Q: One tyrosine on a helix of this target is surrounded by loops from both chains of an antibody Fv. The target is a DUF2795 domain-containing protein from Actinomycetaceae, possibly just one domain of it.

The target sequence is: MREIYEQLAKGLFPIADQVRDDGESGLEELEYLYKYDPAAAISSASDTLINHDVKLPDHLYELFKQVGQPGDYLDEDFADLEEIYLRQ

The starting antibody is: VH: QVQLVESGGGVVQPGRSLRLSCAASGFYFSSTAMHWVRQAPGKGLEWVAVIFWDEDEKYSVDSVKGRFTISRDNSKNTLFLQMNSLRAEDTAVYYCAKMSLLGRFIPVMDVWGQGTTVTVSS VL: QSVLTQPPSVSAAPGQKVTISCSGSSSNNGDDSVSWYQQLPGTAPKLLIYDNNKRPSGIPDRFSGSKSGTSTTLGITGLQTGDEADYYCGTFDPKTDKEVFGGGTKLTVL

The two are predicted to dock like this:
């Protein structure tokens, strides 16, 4: 869990920072939130990608899949990210 | 509904040990930082310790360092405080509290349990 | 580390306004983000104000916060007898990951 969250954050947070609007969390805020609540930080970054219709890179998709199964905290975030990822 | 329920308090002699538990429900416990805060009879609040989601990252007030150990079992949604070498000044109501990050990620203690009483006396 | 100083008590009549101060040292990095907690008699503390002046959901707007220099103030308007409680300011220092509370203020509604 810890290692997967760390790898997700390392890949996901820079992408979210790059595509975000002014009202969305940047890299420094996401890293701060991660320290105290990593699932909330990943969810916040995921929402930014979802809001901007950004497709996950393959390796982040496979990592997120491991922590976004039904019943997991991130299950709804992953469902939305997966819809974008699988879109033709 | 977020709920926190402390247990394990009691009356003990100085030098003895107690283990407090805090049963948590209604939130994602394994990603949430947790605190212990105590209140001696007729006194104010004193922060005791915090433990992060990463079970190894934890901090405590100097007066309990080396004697108290905060820990958690994420599979059981339970927070613990192991209190060794108890002293009369440790007599207090002990609260567990949940951290939340509000607004632009401001850490607060948004939900508290009702407390469990520890009395250290001869 | 940080010290937060509060008056030990304040009082006012029903319907009036009261303020409770919280002051820290200028070297305390936690002074910029102060939270307020209400502790009704015989109960656990409850979050009332965060980040100096913001209310969490469910807290009525007659509770307010403000900051001026190194001092933070809790304001309560339209005092009710149910507001009799102890009030604590607190700061979490993200550099040390420790919390400190003020000594508390007992509010009496006369």
């Amino acid at each position: 869990m810890r290692e997967i969250y760390e790898q997700l954050a390392k890949g996901l947070f820079p992408i979210a920072d790059q595509v975000r609007d002014d009202g969305e969390s940047g890299l420094e805020e996401l890293e701060y939130l991660y320290k105290y609540d990593p699932a909330a930080a990943i969810s916040s970054a995921s929402d930014t990608l979802i809001n901007h219709d950004v497709k996950l890179p393959d390796h982040l998709y496979e990592l997120f899949k491991q922590v976004g199964q039904p019943g997991d905290y991130l299950d709804e975030d992953f469902a939305d990210l997966e819809e974008i990822y699988l879109r033709q | 509904q977020v709920q926190l329920v402390e247990s394990g308090g009691g009356v003990v002699q100085p030098g003895r040990s107690l283990r407090l538990s805090c049963a948590a429900s209604g939130f994602y416990f394994s990603s949430t930082a947790m605190h212990w805060v105590r209140q001696a009879p007729g006194k104010g609040l004193e922060w005791v310790a915090v433990i992060f989601w990463d079970e190894d990252e934890k901090y405590s007030v100097d007066s309990v360092k080396g004697r108290f150990t905060i820990s958690r079992d994420n599979s059981k949604n339970t927070l613990f405080l192991q209190m060794n070498s108890l002293r009369a000044e440790d007599t207090a109501v002990y609260y567990c509290a949940k951290m939340s990050l509000l607004g632009r990620f401001i850490p607060v203690m948004d939900v508290w349990g009702q407390g469990t009483t520890v009395t250290v006396s001869s | 580390q940080s010290v937060l100083t509060q008056p030990p008590s304040v009082s006012a009549a029903p319907g009036q306004k009261v303020t409770i101060s919280c002051s820290g040292s200028s070297s305390n990095n936690g002074d910029d983000s102060v939270s307020w907690y209400q502790q009704l008699p015989g109960t656990a503390p409850k979050l009332l104000i965060y980040d100096n002046n913001k209310r969490p959901s469910g807290i009525p707007d007659r509770f307010s916060g403000s900051k001026s220099g190194t001092s933070t103030t809790l304001g309560i308007t339209g005092l009710q007898t149910g507001d009799e409680a102890d009030y604590y300011c607190g700061t979490f220092d993200p550099k040390t990951d420790k919390e400190v509370f003020g000594g508390g203020t007992k509010l009496t509604v006369l």

How do they fit together?

A: Every structure and outcome here comes from a model that predicts structures, and none has been tested by experiment. Numbering runs sequentially along each chain, and antibody residues carry VH or VL. The tyrosine is target Y36, which lies against VH F52, VH M99, VH L101 and VL F92. Around it, the site reaches from target E29 and L33 to R2, A39 and Y73.

Q: What does VH L101I do? The leucine rests against target L33 and Y36.

A: Computed binding goes down. Isoleucine keeps both contacts, but VH Y28 and VH S31 lose their hold on target A39. The altered shape may shift how the antibody sits.

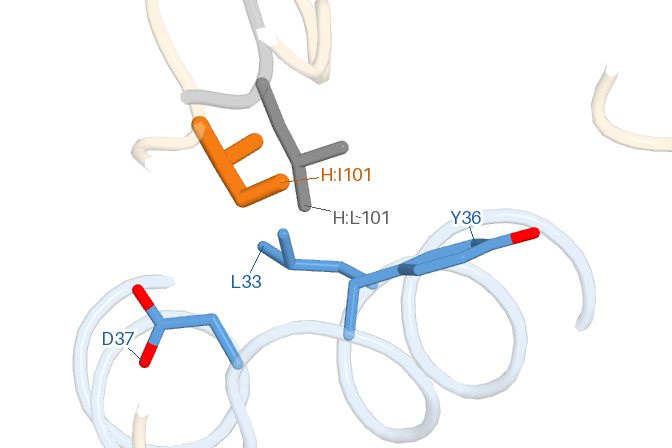
VH L101I beside target L33, Y36 and D37, with the old side chain gray, the new one orange and target residues blue. Throughout, dashed lines are the polar contacts of just the one model drawn; only those that persist from model to model count as bonds in the text.

Q: And VH P107L, where the proline only grazes target Y32?

A: Computed binding is about level, so the parent sequence stays. Leucine reaches target Y36 while VH M99 loses it, which suggests that one contact simply replaces another.

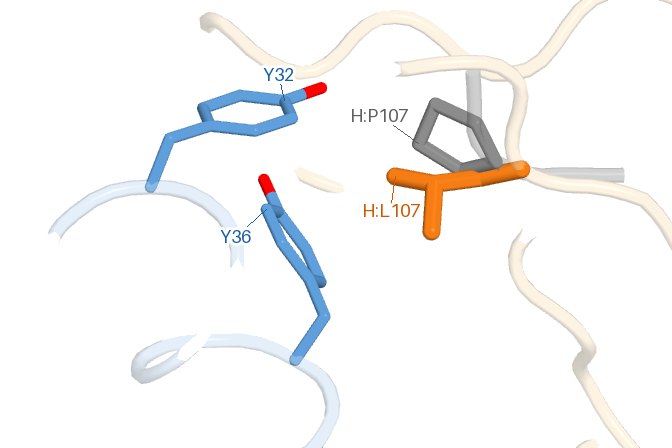
VH P107L with target Y32 and Y36.

Q: VH S31 hydrogen-bonds to target D37 and the A39 backbone. VL D97 makes a salt bridge to target K35 and a hydrogen bond to Y36. What about VH S31R/VL D97G?

A: This design is predicted to bind much more weakly, and it cannot be placed reliably on the target. Arginine may be too large for the serine's space, and glycine cannot form the salt bridge.

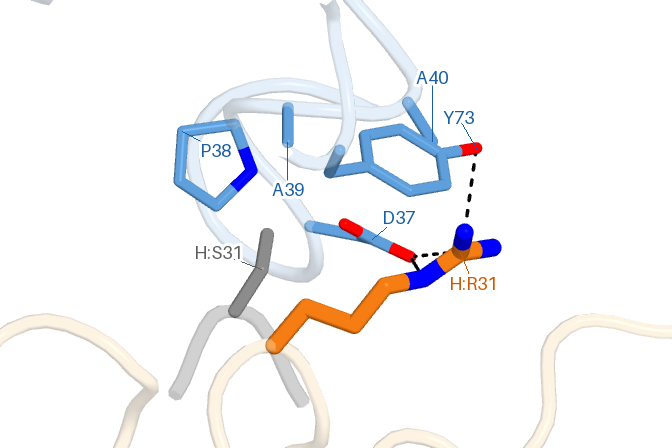
VH S31R near target D37, P38 and A39.

Q: Suppose those same hydrogen-bonding residues change through VH S31R/VL D97I instead?

A: Computed binding again drops sharply, with no dependable pose. Isoleucine supplies bulk but no charge to pair with target K35. Both designs include the arginine, so neither separates the two positions.

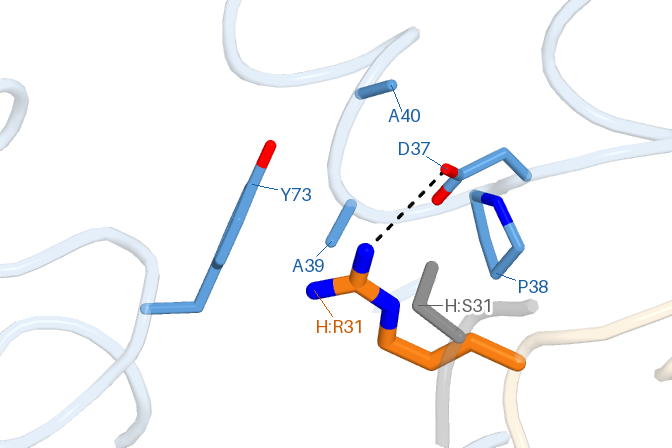
VH S31R in the design carrying VL D97I, near target D37, P38 and A39.

Q: How does VH F52I/D54N/F105H fare? In order, the old residues touch target K35 and Y36; R2; and E29, Y32 and L33.

A: It is predicted to bind more weakly. VH I52 and VH N54 keep their neighbors, but the histidine retains only target L33. VH S31 loses its hydrogen bonds, and gains elsewhere, including a salt bridge from VH E57 to target K35, apparently do not compensate.

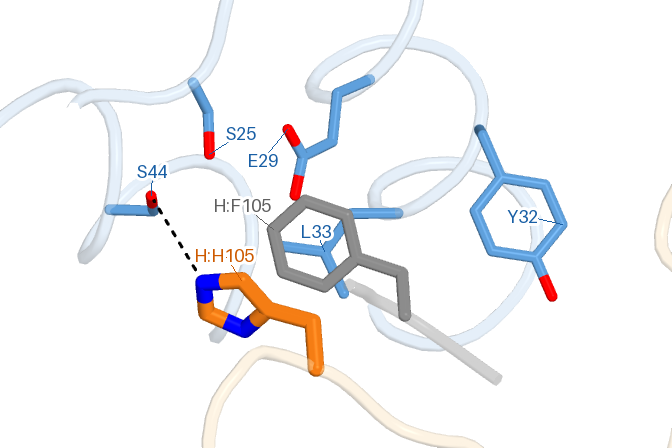
VH F105H with target E29, Y32 and L33.

Q: VH Y28 lies against target A39 and Y73, VH M99 against Y36, and VH F105 against E29, Y32 and L33. What happens with VH Y28M/M99V/F105K?

A: Computed binding falls a long way, and the placement is too uncertain to read contacts from. Losing two rings and shortening the methionine could remove too much packing at once.

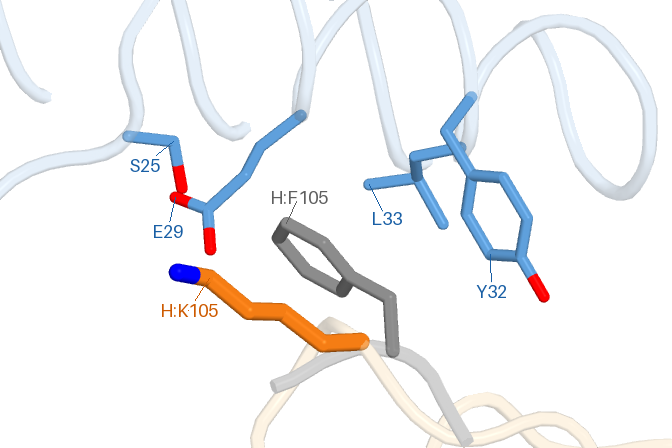
VH F105K laid onto the parent's pose, near target E29, Y32 and L33.

Q: Consider VH R104Y/VH F105R/VL D97A. VH R104 pairs with target E29, VH F105 covers the patch around target L33, and VL D97 bonds to target K35 and Y36.

A: The prediction is much weaker binding, without a trustworthy pose. The edits remove the antibody's half of both salt bridges and put a charge where a ring meets a leucine. Any of these could contribute.

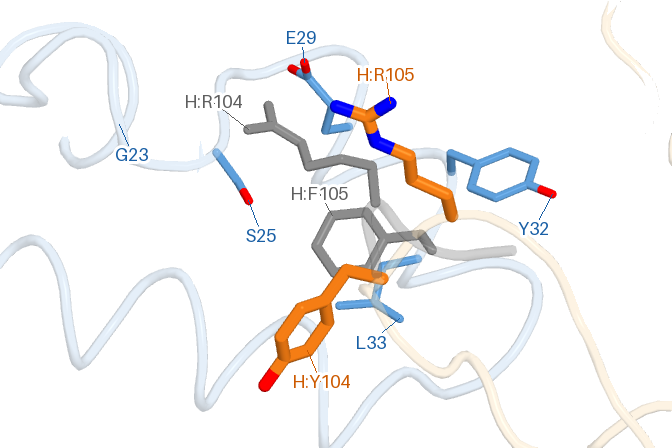
VH R104Y/F105R with target E29, Y32 and L33.

Q: What about just VH Y28I/M99V, replacing the ring on target A39 and Y73 and the methionine on Y36?

A: Computed binding goes down steeply here too, and no reliable pose emerges. VH F105 is intact, so these two edits suffice. Short, branched side chains may fit poorly at either position.

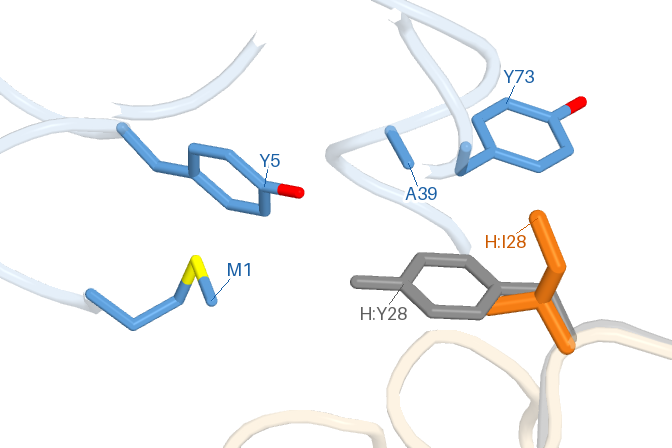
VH Y28I laid onto the parent's pose, near target Y5, A39 and Y73.

Q: VH Y28F/VH F105W/VL F92L changes three rings: one on target A39 and Y73, one on the L33 patch and one on Y36. What is the result?

A: The design is predicted to bind more weakly. VH F28 merely brushes target Y5, VH W105 keeps E29 and L33 but loses Y32, and VL L92 still meets Y36. The lost packing may outweigh new contacts from VH R104 and VH P107.

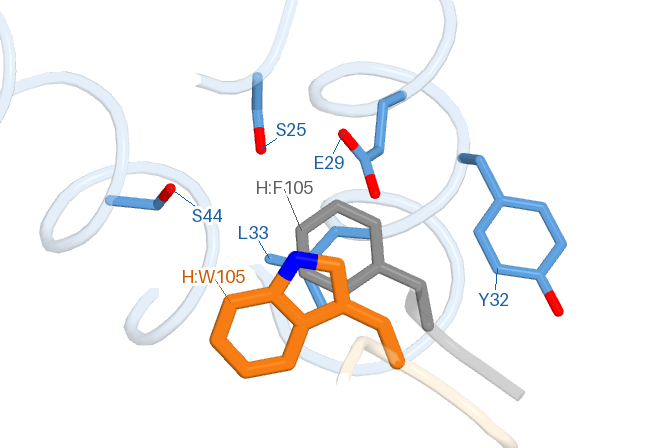
VH F105W beside target E29, Y32 and L33.

Q: And VH Y28F/W53F? The tyrosine sits on target A39 and Y73, the tryptophan on R2, Y34 and P38.

A: Computed binding goes up, and this becomes the parent sequence. VH F28 keeps target A39 and Y73, while VH F53 keeps R2 and P38 and trades Y34 for Y5. The smaller ring may fit that corner better, though neither edit is tested alone.

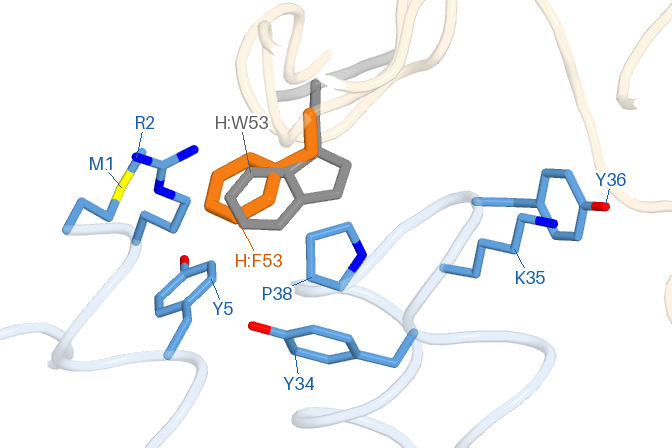
VH W53F among target R2, Y5, Y34 and P38.

Q: In this parent sequence, VH F52 and VH M99 touch target Y36, and the VL P94 backbone hydrogen-bonds to target K35. What does VH F52T/VH M99W/VL P94W do?

A: It is predicted to bind far more weakly, with no settled placement. Removing one ring and adding two bulky ones plausibly distorts the pocket around target Y36.

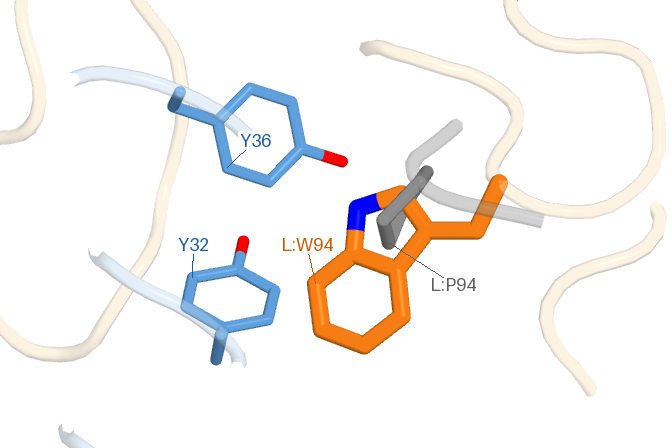
VL P94W laid onto the parent's pose, near target Y32 and Y36.

Q: How about VH S30R/S31H/F105Y? VH S30 hardly reaches target M1, VH S31 bonds to D37 and A39 while touching P38, and VH F105 covers E29, Y32 and L33.

A: Computed binding goes down. Arginine rests on target M1, and tyrosine keeps the old ring's packing but loses a backbone hydrogen bond to Y32. Histidine bonds to target Y5 instead of D37 and A39, which may be a poor trade.

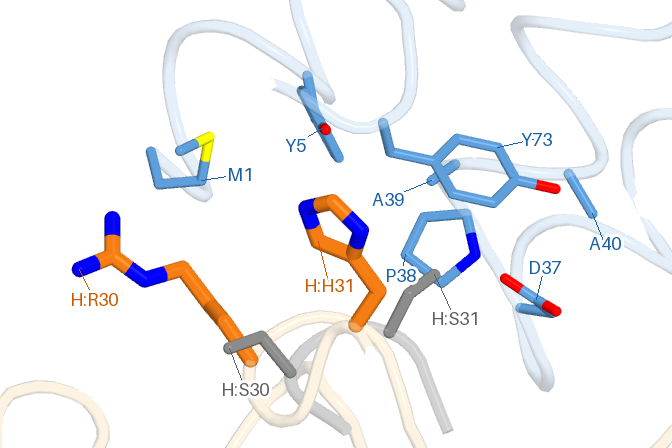
VH S30R/S31H with target M1, Y5, D37, A39 and Y73.

Q: What if that serine on target D37, P38 and A39 changes alone, as VH S31W?

A: Computed binding drops a great deal. Tryptophan lies against target M1, Y5 and P38, but the serine's hydrogen bonds vanish. VH F28 also loses target A39, and VH D54 loses R2. This position seems to need a small polar side chain, consistent with the arginine and histidine designs.

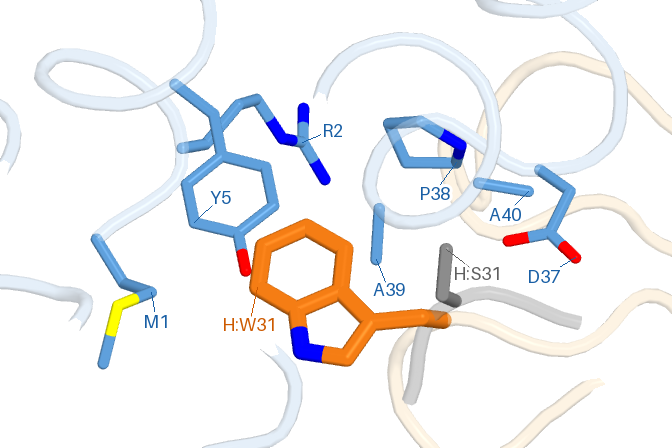
VH S31W near target M1, Y5, D37, P38 and A39.

Q: What comes of VH F28R, at the ring touching target A39 and Y73?

A: This one edit is predicted to weaken binding greatly, and it leaves the pose uncertain. A flexible, charged side chain is probably a poor substitute for a ring on that largely nonpolar surface.

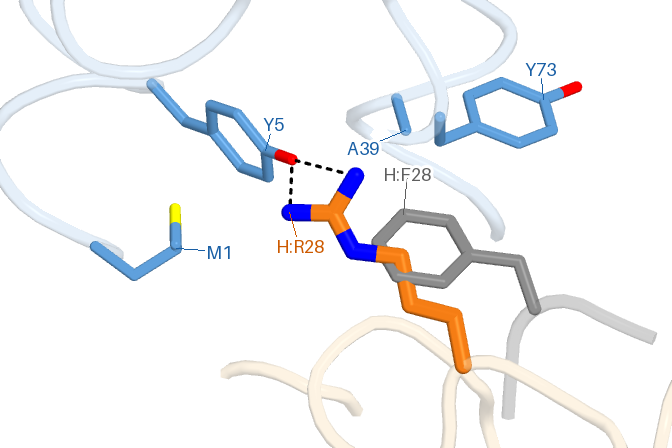
VH F28R with target Y5, A39 and Y73.

Q: VH F28Y/F53I restores tyrosine by target A39 and Y73 and replaces the ring on R2, Y5 and P38. How does it compare?

A: The design is predicted to bind much more weakly and has no dependable pose. It differs from the starting antibody only at VH 53, which suggests that this position needs an aromatic ring.

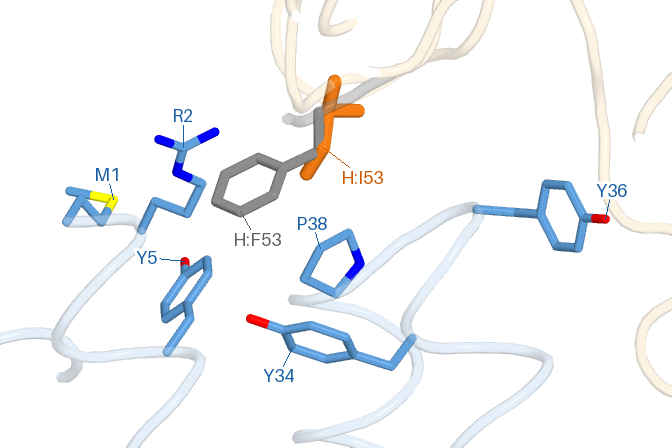
VH F53I among target R2, Y5, Y34 and P38.

Q: What about VH S30F, where the serine just skims target M1?

A: It is predicted to bind more tightly, and the edit joins the parent sequence. Phenylalanine settles against target M1 and Y5, probably covering nonpolar surface that serine leaves exposed.

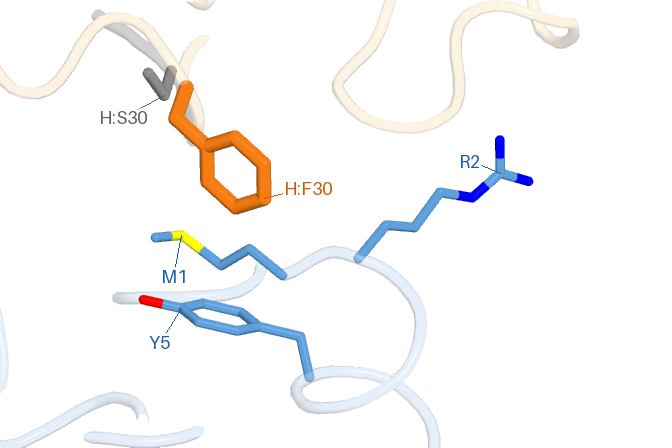
VH S30F beside target M1, R2 and Y5.

Q: VH A33 only grazes target Y36, VH F105 now touches E29 and L33, and VH P107 brushes Y32. What does VH A33V/F105L/P107L do?

A: Computed binding goes up, and all three edits carry forward. VH V33 and VH L107 both meet target Y36, and VH L105 spans E29, Y32 and L33. VH R104 regains its salt bridge to target E29, and the VL P94 backbone bonds to Y36. A fuller pocket is a plausible reason, but no single edit earns the credit, and VH P107L alone makes little difference in the starting antibody.

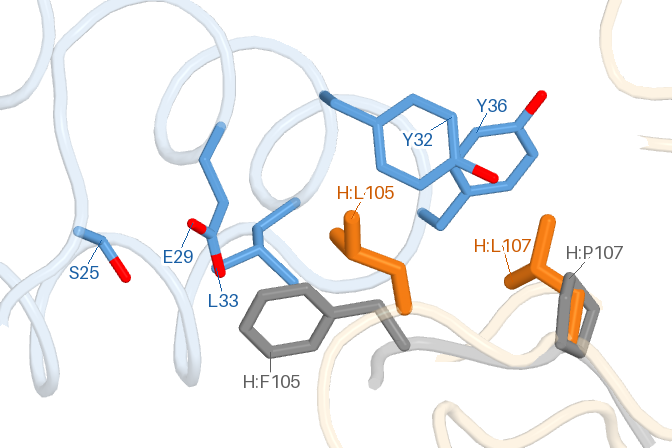
VH F105L/P107L with target E29, Y32, L33 and Y36.

Q: And VH L101V, shortening the leucine on target L33 and Y36?

A: Computed binding is essentially unchanged, so the parent sequence keeps leucine. Valine holds both contacts, though the VH R104 salt bridge is lost. The contacts do not clearly explain why valine is tolerated here while isoleucine costs something in the starting antibody.

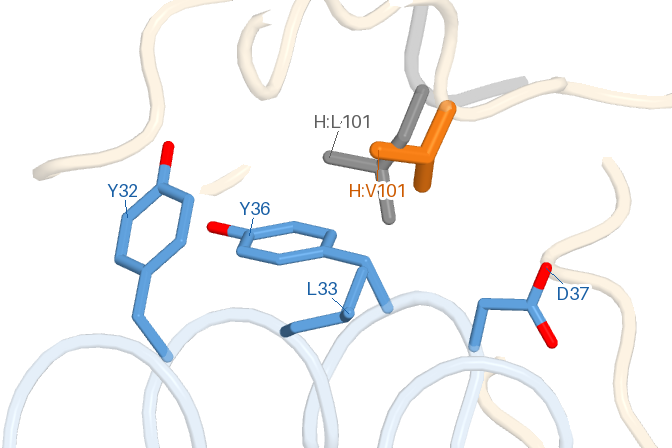
VH L101V near target Y32, L33 and Y36.

Q: Which design comes out best overall?

A: The one carrying VH Y28F/S30F/A33V/W53F/F105L/P107L, with VL unchanged. It is predicted to bind much more tightly than the start, and its interface is modelled with confidence.

Its sequence is: VH: QVQLVESGGGVVQPGRSLRLSCAASGFFFFSTVMHWVRQAPGKGLEWVAVIFFDEDEKYSVDSVKGRFTISRDNSKNTLFLQMNSLRAEDTAVYYCAKMSLLGRLILVMDVWGQGTTVTVSS VL: QSVLTQPPSVSAAPGQKVTISCSGSSSNNGDDSVSWYQQLPGTAPKLLIYDNNKRPSGIPDRFSGSKSGTSTTLGITGLQTGDEADYYCGTFDPKTDKEVFGGGTKLTVL

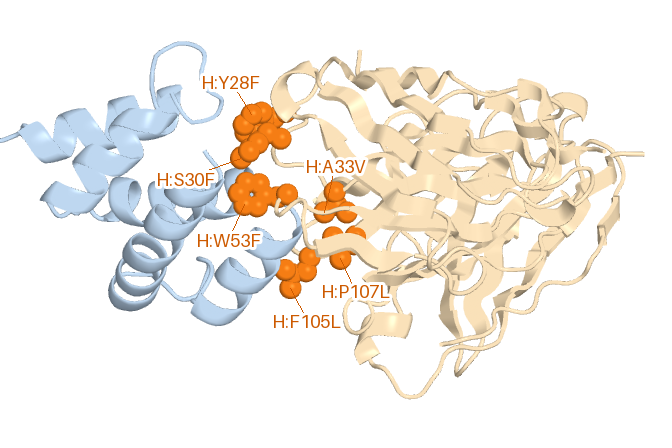
The whole final complex, with the target pale blue, the antibody pale orange and side chains that differ from the start as orange spheres.

Q: So what does this target want from a binder?

A: The predictions favor a nonpolar pocket around target Y36, built from rings at VH 52 and VL 92 and aliphatic side chains at VH 33, VH 101 and VH 107. Leucine at VH 105 suits the adjoining patch around target L33. They also favor phenylalanines at VH 28, against target A39 and Y73; at VH 30, against M1 and Y5; and at VH 53, against R2 and P38.

Polar contacts frame this packing. VH S31 stays small and hydrogen-bonds to target D37 and the A39 backbone. VL D97, VH R104 and VH D54 pair with the opposite charges of target K35, E29 and R2.

The predictions argue most clearly against bulk at VH 31, arginine at VH 28 and losing the ring at VH 53. Designs that remove VL D97, replace VH M99 or put a positive charge at VH 105 are also predicted to bind far more weakly, but those edits always come with others, so the warnings are less certain.